Mutating a helical minibinder against a protein-tyrosine phosphatase

The target was a protein-tyrosine phosphatase from Anoxynatronum: MKTILFVCTGNTCRSPMAAALLQGTLNRLGIGEDQISVLSAGIFASEGQPASFQAVEVMQEKELPLENHRSRRVTPRLLESADLIFTMTAAHRQSVLMMDAAAAGRVFTLTEYVTGDPEAGEVPDPFGGSVTVYRQTADYLETLIHQLALQLKERVVEGR

The starting design was a 69-residue minibinder: QEEEYYREYYSEEFIEEITEIFEEFFKKNKKLEKERDKVLKEFIKGYEAGDYNFYYNFEKGAEELLKRL

Folding the sequences together gives this model.
Amino acid sequence: MKTILFVCTGNTCRSPMAAALLQGTLNRLGIGEDQISVLSAGIFASEGQPASFQAVEVMQEKELPLENHRSRRVTPRLLESADLIFTMTAAHRQSVLMMDAAAAGRVFTLTEYVTGDPEAGEVPDPFGGSVTVYRQTADYLETLIHQLALQLKERVVEGR
Amino acid sequence: QEEEYYREYYSEEFIEEITEIFEEFFKKNKKLEKERDKVLKEFIKGYEAGDYNFYYNFEKGAEELLKRL
């Protein structure tokens, strides 16, 4: 069983949406939670906060509900438990490395990992924006997450 | 909706928790100490002023500071 961790700042918008999208996509591909476990956390997150109401609304539209999401903080223990760590920005990746240098071989920005392009950009923060901005971010994440899910499925099939 | 979210989910305990996490993250970085304190001052000021975007502003400020590591 592999553990995937998504990281952003507050664990109330980008990383919860990414986690829900990946779990939903893996389920549609026939990969169960017993094969790949998906978590999310925030570098500067309070424990137990709900996802933003815009994120909950957008994900309800996608039938991937977030209303039960509760934020959690990134800790070295959580980082050690994850087989792959995906961050929304390069700054987030650097933060993870500062918290746990041993994570260096397991932490990647989501966009660079999926595309293989170091100039692919980052997942923008929709916070402070309208539901429309959150939807645009969720749609972008969905595109990236679809490709990530296919790559993860190949690892499971190959036993790697 | 934002006012309701603000009043229901944000408290002085939330402010203290974020402040402690942020200070601990940067405690060994003397170069960024002034900028860290500026981000926290704006965070607290925004909360006390009832600015419903106070946490968003903190997240933006924190992410900009992280780029300077």

The site centred on the target's loop from Ile43 to Ser52, flanked by Arg73, a helical patch around Met98, and the phosphate-binding region near Thr9, Arg14, Asp125 and Phe127. Every structure and binding outcome here was computed, not measured. Each variant was built on the best binder so far, the incumbent, and compared with it.

1. The first variant combined E2L, F14L and Y55R. Glu2 had grazed target Gln54, Phe14 had packed on target Ser46 and Gln49, and Tyr55 had hydrogen-bonded to the target's Phe44 backbone. Interaction was predicted to be strongly disfavoured. No reliable pose emerged; losing either aromatic residue might have been responsible.

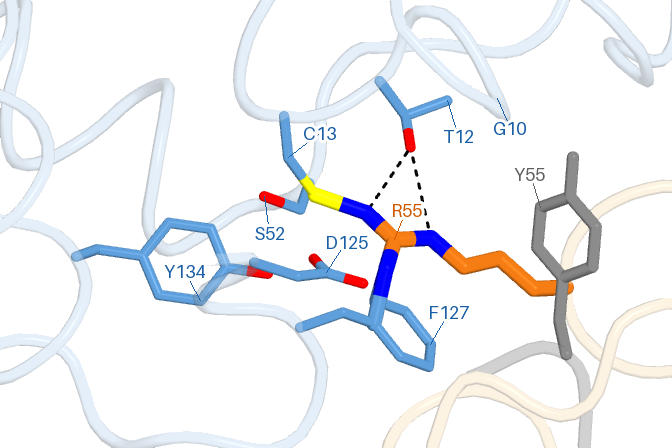
Y55R near target Thr12, Asp125 and Phe127, with the old side chain gray, the new one orange and target residues blue. Only one of the repeated predictions is pictured each time, with dashes for its possible hydrogen bonds; the discussion ignores those that don't recur across predictions.

2. Y9A and I18R replaced a tyrosine touching target Gln49 and Pro50 and an isoleucine lying against target Ala45 and Ser46. Predicted binding was far looser, with no convincing placement. Removing a ring and putting charge into a packed position were both plausible causes.

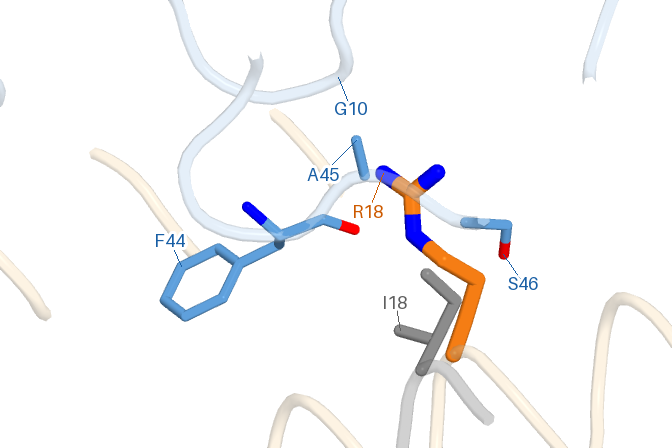
I18R beside target Phe44, Ala45 and Ser46.

3. I21Y changed a helix 2 residue that packed on target Phe44 and Arg73. The variant was expected to bind much more weakly and found no dependable pose. In this background, the larger ring may have been hard to accommodate.

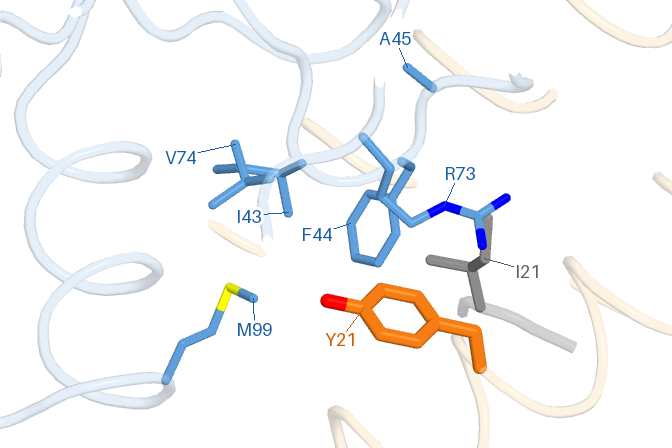
I21Y among target Ile43, Phe44 and Arg73.

4. E2F, F14N and F26L altered the light touch on target Gln54, the packing on target Ser46 and Gln49, and a contact with target Phe44, respectively. Modelled interaction was heavily disfavoured, and the docking was uncertain. Two interface rings had gone at once, so neither could be singled out.

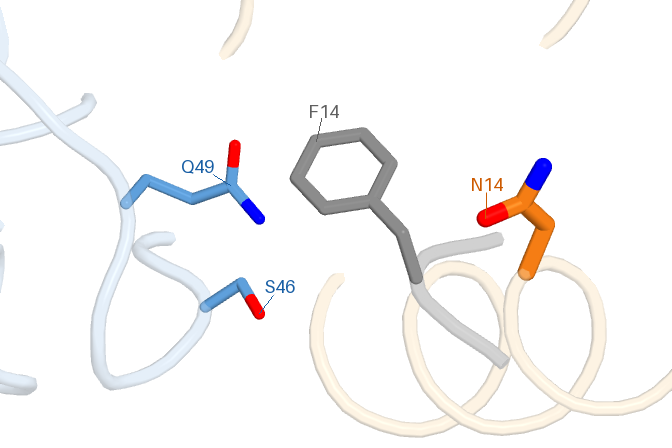
F14N, overlaid on the incumbent's pose, with target Ser46 and Gln49.

5. F22Y and L69F came together. Phe22 had packed on target Phe44, while the terminal Leu69 had touched target Met98 and hydrogen-bonded through its backbone to target Gln94. Predicted binding was tighter, and this became the incumbent. Tyr22 stayed on Phe44, and Phe69 packed on Gln94 and Met98 without the hydrogen bond. Binder Phe25 and Phe26 also reached Met98, and binder Glu63 gained a hydrogen bond to target His92, although binder Leu66 left Phe44. Aromatic packing around the methionine may have helped, but the two mutations were not separated.

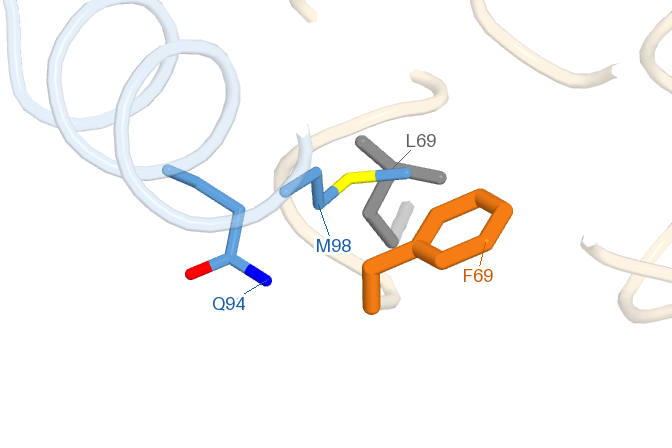
L69F against target Gln94 and Met98.

6. Y5D, Y52F and L66F changed a residue on target Pro50, a loop residue without steady contact, and a residue on target Ala91. Much weaker binding was predicted, without a credible pose. Aspartate would be a poor substitute for a ring against proline, though Phe66 could also have crowded the interface.

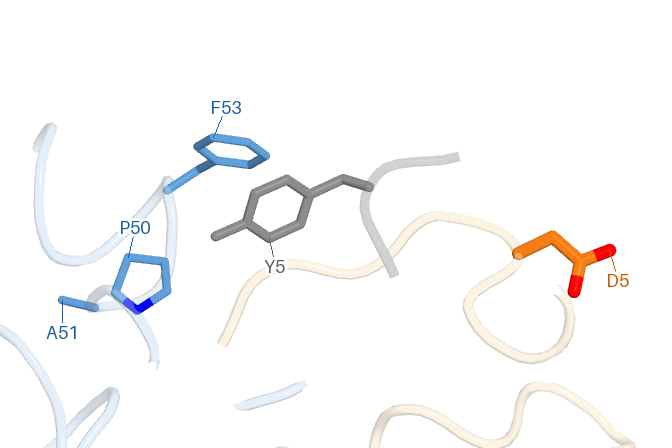
Y5D, overlaid on the incumbent's pose, with target Pro50, Ala51 and Phe53.

7. This variant carried E17D, Y56H and E59L. Glu17 had hydrogen-bonded to target Ser46 and the Glu47 backbone, Tyr56 had packed on target Phe127, and Glu59 had lain on target Thr9, close to the target's Asp125. Interaction was predicted to be favoured, and all three mutations were carried forward. Asp17 kept the Ser46 bond, His56 stayed on Phe127, and Leu59 packed on Thr9 and neighbouring Gly10. Binder Asn53 also reached Phe127. Replacing a carboxylate near Asp125 with a nonpolar group plausibly eased repulsion, although no variant isolated that effect.

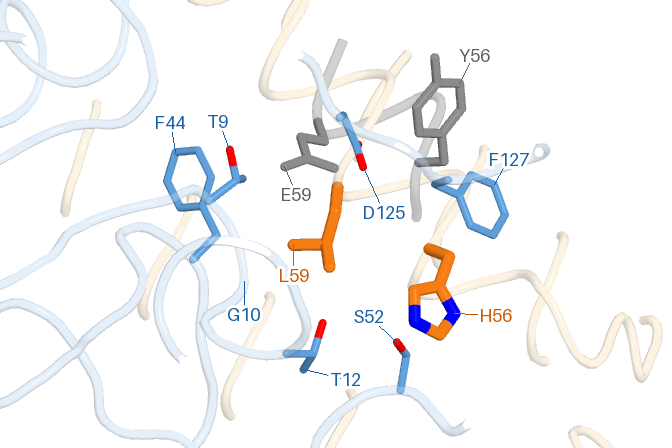
E59L and Y56H near target Thr9, Gly10, Asp125 and Phe127.

8. I21V and F26L shortened two residues on target Phe44, the first also touching target Arg73, while K67E reversed a charge that grazed target Ala91. Computed binding was much looser, and no pose was trustworthy. Thinner packing or the charge reversal could have accounted for it.

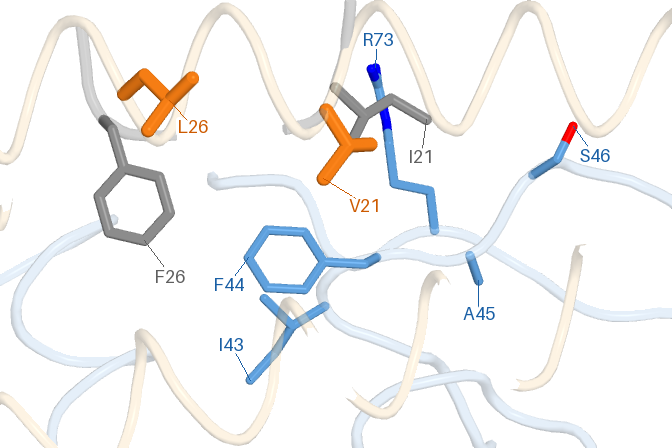
I21V and F26L, overlaid on the incumbent's pose, around target Phe44 and Arg73.

9. T19I changed a helix 2 residue with no steady target contact. The variant was expected to bind more strongly and became the incumbent. Ile19 made no steady contact either, so the interface did not explain the gain. Isoleucine suits a helix better than threonine and may have steadied the binder's fold.

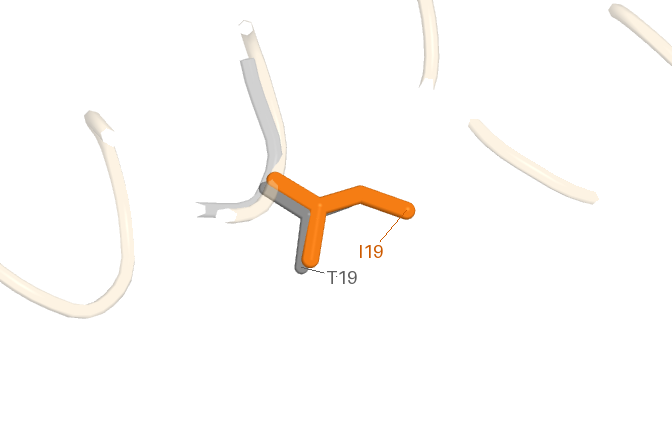
T19I, with no target residue close enough to be drawn.

10. I21N put a polar side chain where isoleucine had packed on target Phe44 and Arg73. Interaction was predicted to be disfavoured. Asn21 hydrogen-bonded to Arg73 and the target's Ile43 backbone, and binder Asp17 formed a salt bridge with Arg73. However, position 21 left Phe44, binder Ile18 left target Ala45, and binder Tyr55 lost its bond to the Phe44 backbone. The new polar contacts apparently did not repay those losses.

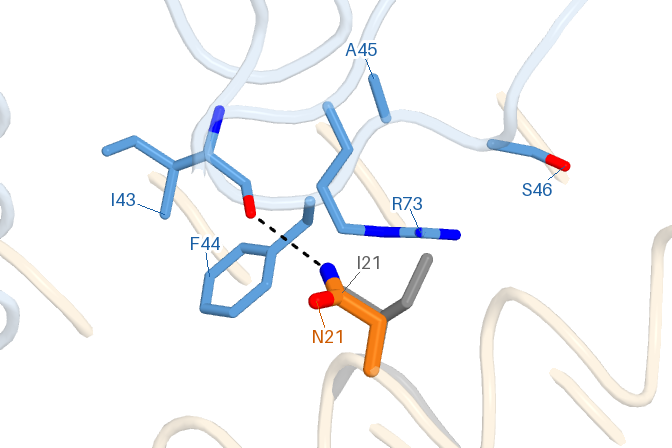
I21N beside target Ile43, Phe44 and Arg73.

11. I15L, I21Y and Y22F were combined. Ile15 had lacked steady contact, Ile21 and Tyr22 had both packed on target Phe44, and Ile21 had also touched target Arg73. Predicted binding was about level with the incumbent, which was retained. Both new rings packed on Phe44, and Tyr21 kept Arg73 while hydrogen-bonding to the target's Ile43 backbone. The Asp17 salt bridge reappeared, but binder Ile18 lost target Ala45 and binder Phe25 lost target Ser95 and Met98. Tyrosine could evidently fit here, with gains and losses perhaps cancelling.

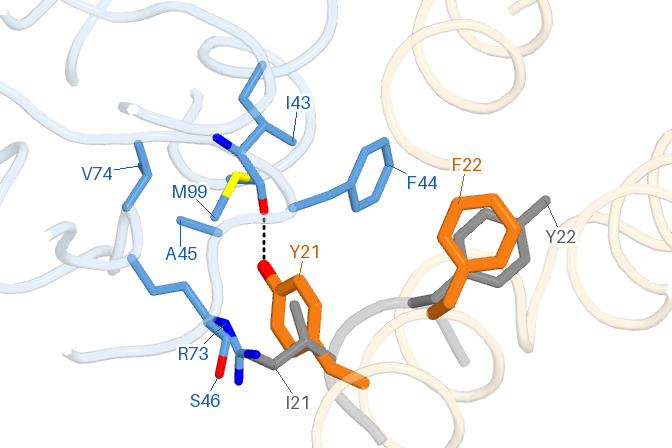
I21Y and Y22F around target Ile43, Phe44 and Arg73.

12. I21Y again replaced the isoleucine on target Phe44 and Arg73, now with E42D at a helix 3 position lacking steady contact. Weaker binding was expected. Tyr21 made the same contacts as in variant 11, and Asp42 made none. Binder Tyr55 moved its backbone partner from target Phe44 to Ser46, binder Ile18 lost target Ala45, and binder Phe69 lost target Met98. Tyrosine's effect seemed to depend on its background, but none of its three variants had beaten isoleucine.

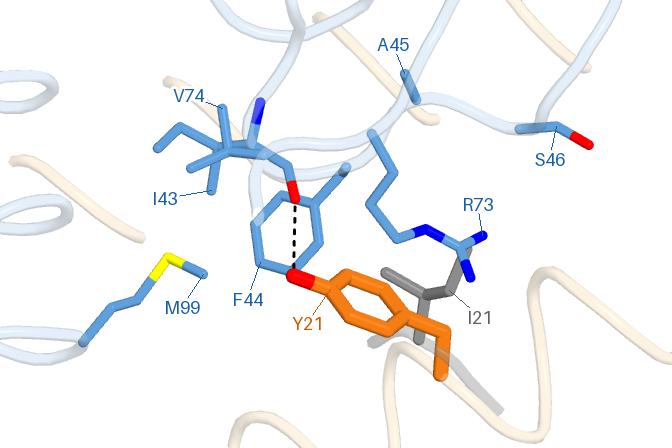
I21Y near target Phe44, Ser46 and Arg73.

13. D17W, N57V and E63I replaced three polar residues. Asp17 had hydrogen-bonded to target Ser46, and Asn57 had touched target Phe127. Glu63, though near target Asp125, had hydrogen-bonded to target Thr9 and His92 and paired with target Arg14. Modelled interaction was strongly disfavoured, with no settled pose. Losing the Glu63 network was a likely contributor, as was the bulk of Trp17.

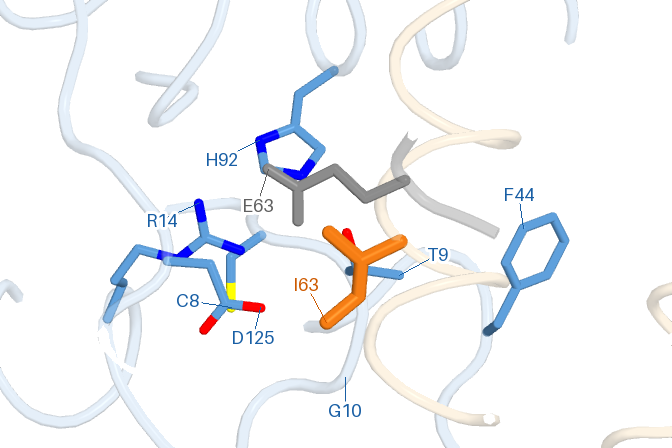
E63I, overlaid on the incumbent's pose, among target Thr9, Arg14, His92 and Asp125.

14. F14Q, D17T and K60R changed the ring on target Ser46 and Gln49, the hydrogen-bond partner of Ser46, and a lysine on target Phe127. Predicted binding was far looser, and the binder could not be placed reliably. Like variants 1 and 4, this one had lost Phe14, but always alongside other changes.

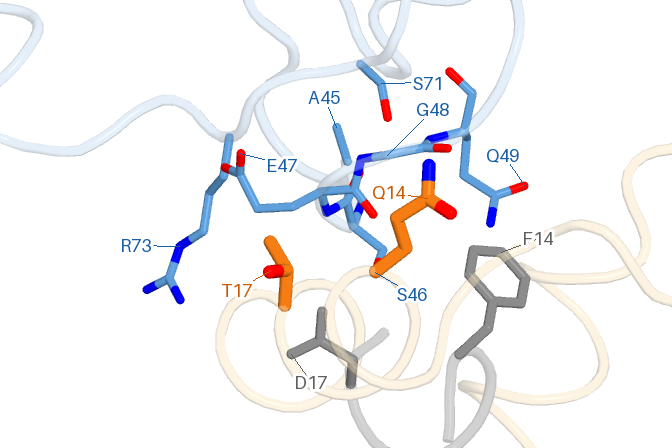
D17T and F14Q, overlaid on the incumbent's pose, beside target Ser46, Glu47 and Gln49.

15. K67E alone reversed the charge of a helix 4 residue that only brushed target Ala91. The variant was expected to bind far more weakly and gave no clear pose. So slight a contact did not explain this, though more negative charge on an already acidic binder might have mattered. This mutation could also have accounted for variant 8, leaving I21V and F26L unjudged.

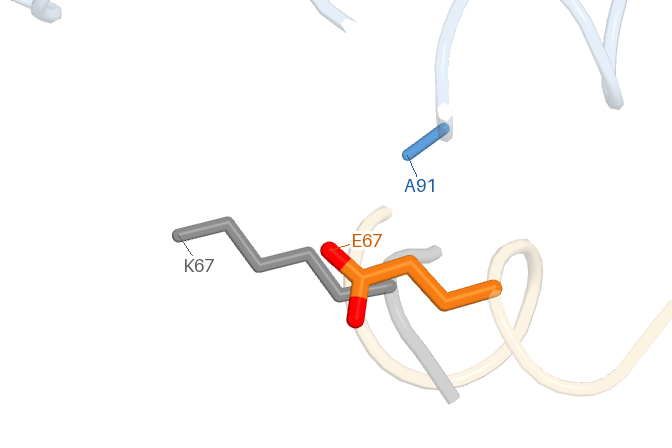
K67E beside target Ala91.

16. F14Y added a hydroxyl to the ring packed on target Ser46 and Gln49. Interaction was predicted to be strongly disfavoured, with no reliable docking. Together with the leucine, asparagine and glutamine variants, this suggested a snug site that wanted phenylalanine's shape and nonpolar character.

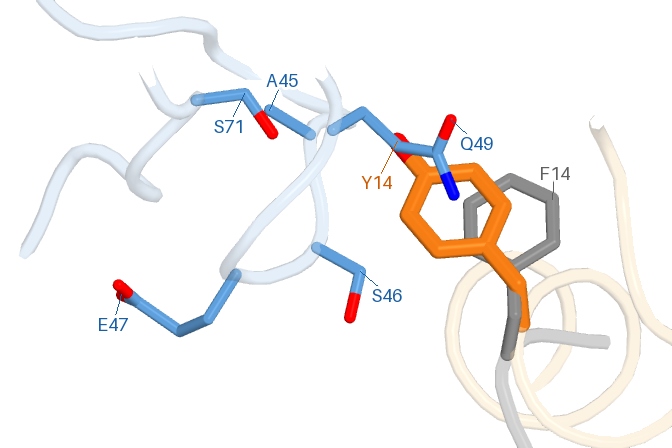
F14Y beside target Ser46, Glu47 and Gln49.

17. Y9D replaced a helix 1 residue that packed on target Pro50 and hydrogen-bonded to target Arg70 and, through its backbone, Gln49. Computed binding was much looser. Asp9 held no steady contact, and binder Glu2, Tyr5 and Tyr6 lost their respective hydrogen bonds to target Gln54 and the Ala51 and Phe53 backbones. The Tyr9 ring seemed to anchor the whole helix.

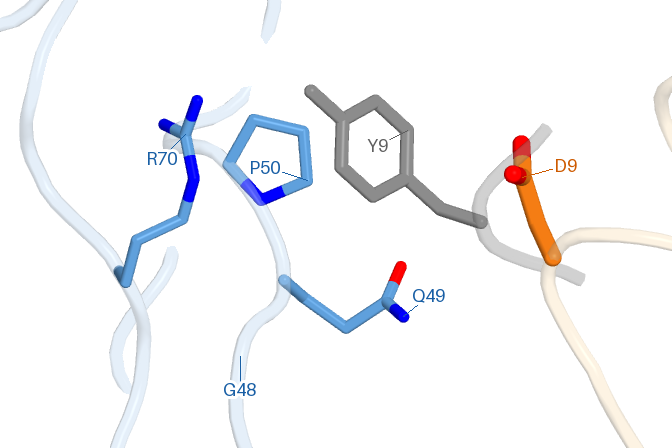
Y9D near target Gln49, Pro50 and Arg70.

18. Y6K, Y9E and L66M came together. Tyr6 had touched target Ser52 and the Phe53 backbone, Tyr9 target Gln49, Pro50 and Arg70, and Leu66 target Phe44. Much weaker binding was predicted. Met66 packed on target Ile43 and Phe44, but Lys6 and Glu9 made no steady contacts, and binder Glu2 and Tyr5 also lost contacts. As in variant 17, helix 1 appeared to loosen without Tyr9, which a longer acid did not replace.

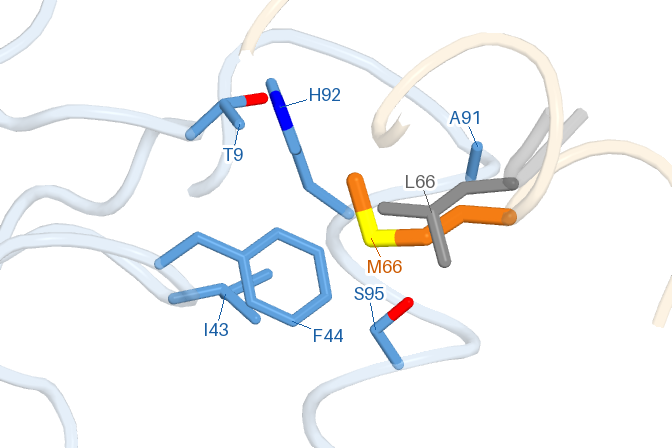
L66M among target Ile43, Phe44 and Ala91.

The best design was variant 9, carrying E17D, T19I, F22Y, Y56H, E59L and L69F. It had a confidently modelled interface and was predicted to bind far better than the start.

Its sequence was: QEEEYYREYYSEEFIEDIIEIYEEFFKKNKKLEKERDKVLKEFIKGYEAGDYNFYHNFLKGAEELLKRF

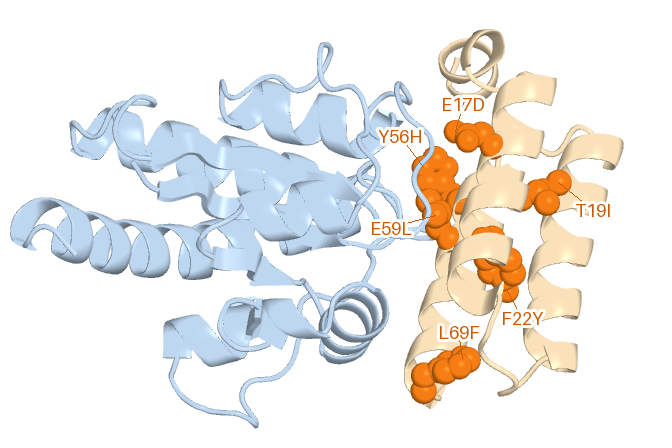
The final complex, with the target pale blue, the binder pale orange and side chains that differ from the start as orange spheres.

The predictions favoured a hydrophobic cradle for target Phe44, built from binder Ile21, Tyr22, Phe25, Phe26, Phe58, Ala62 and Leu66, with Tyr55 bonding to the target backbone. The rest of that target loop was best served by phenylalanine at binder position 14, tyrosine at 9 and nonpolar packing at 18. The best design also had aspartate at 17 for target Ser46, leucine at 59 against target Thr9 and Gly10, glutamate at 63 for target Arg14, and aromatic rings at 25 and 69 on target Met98, though these were never tested singly. Away from the interface, isoleucine was preferred to threonine at 19. The predictions argued against acids at 9 or 67, even an added hydroxyl at 14, and trading the packing at 21 for hydrogen bonds.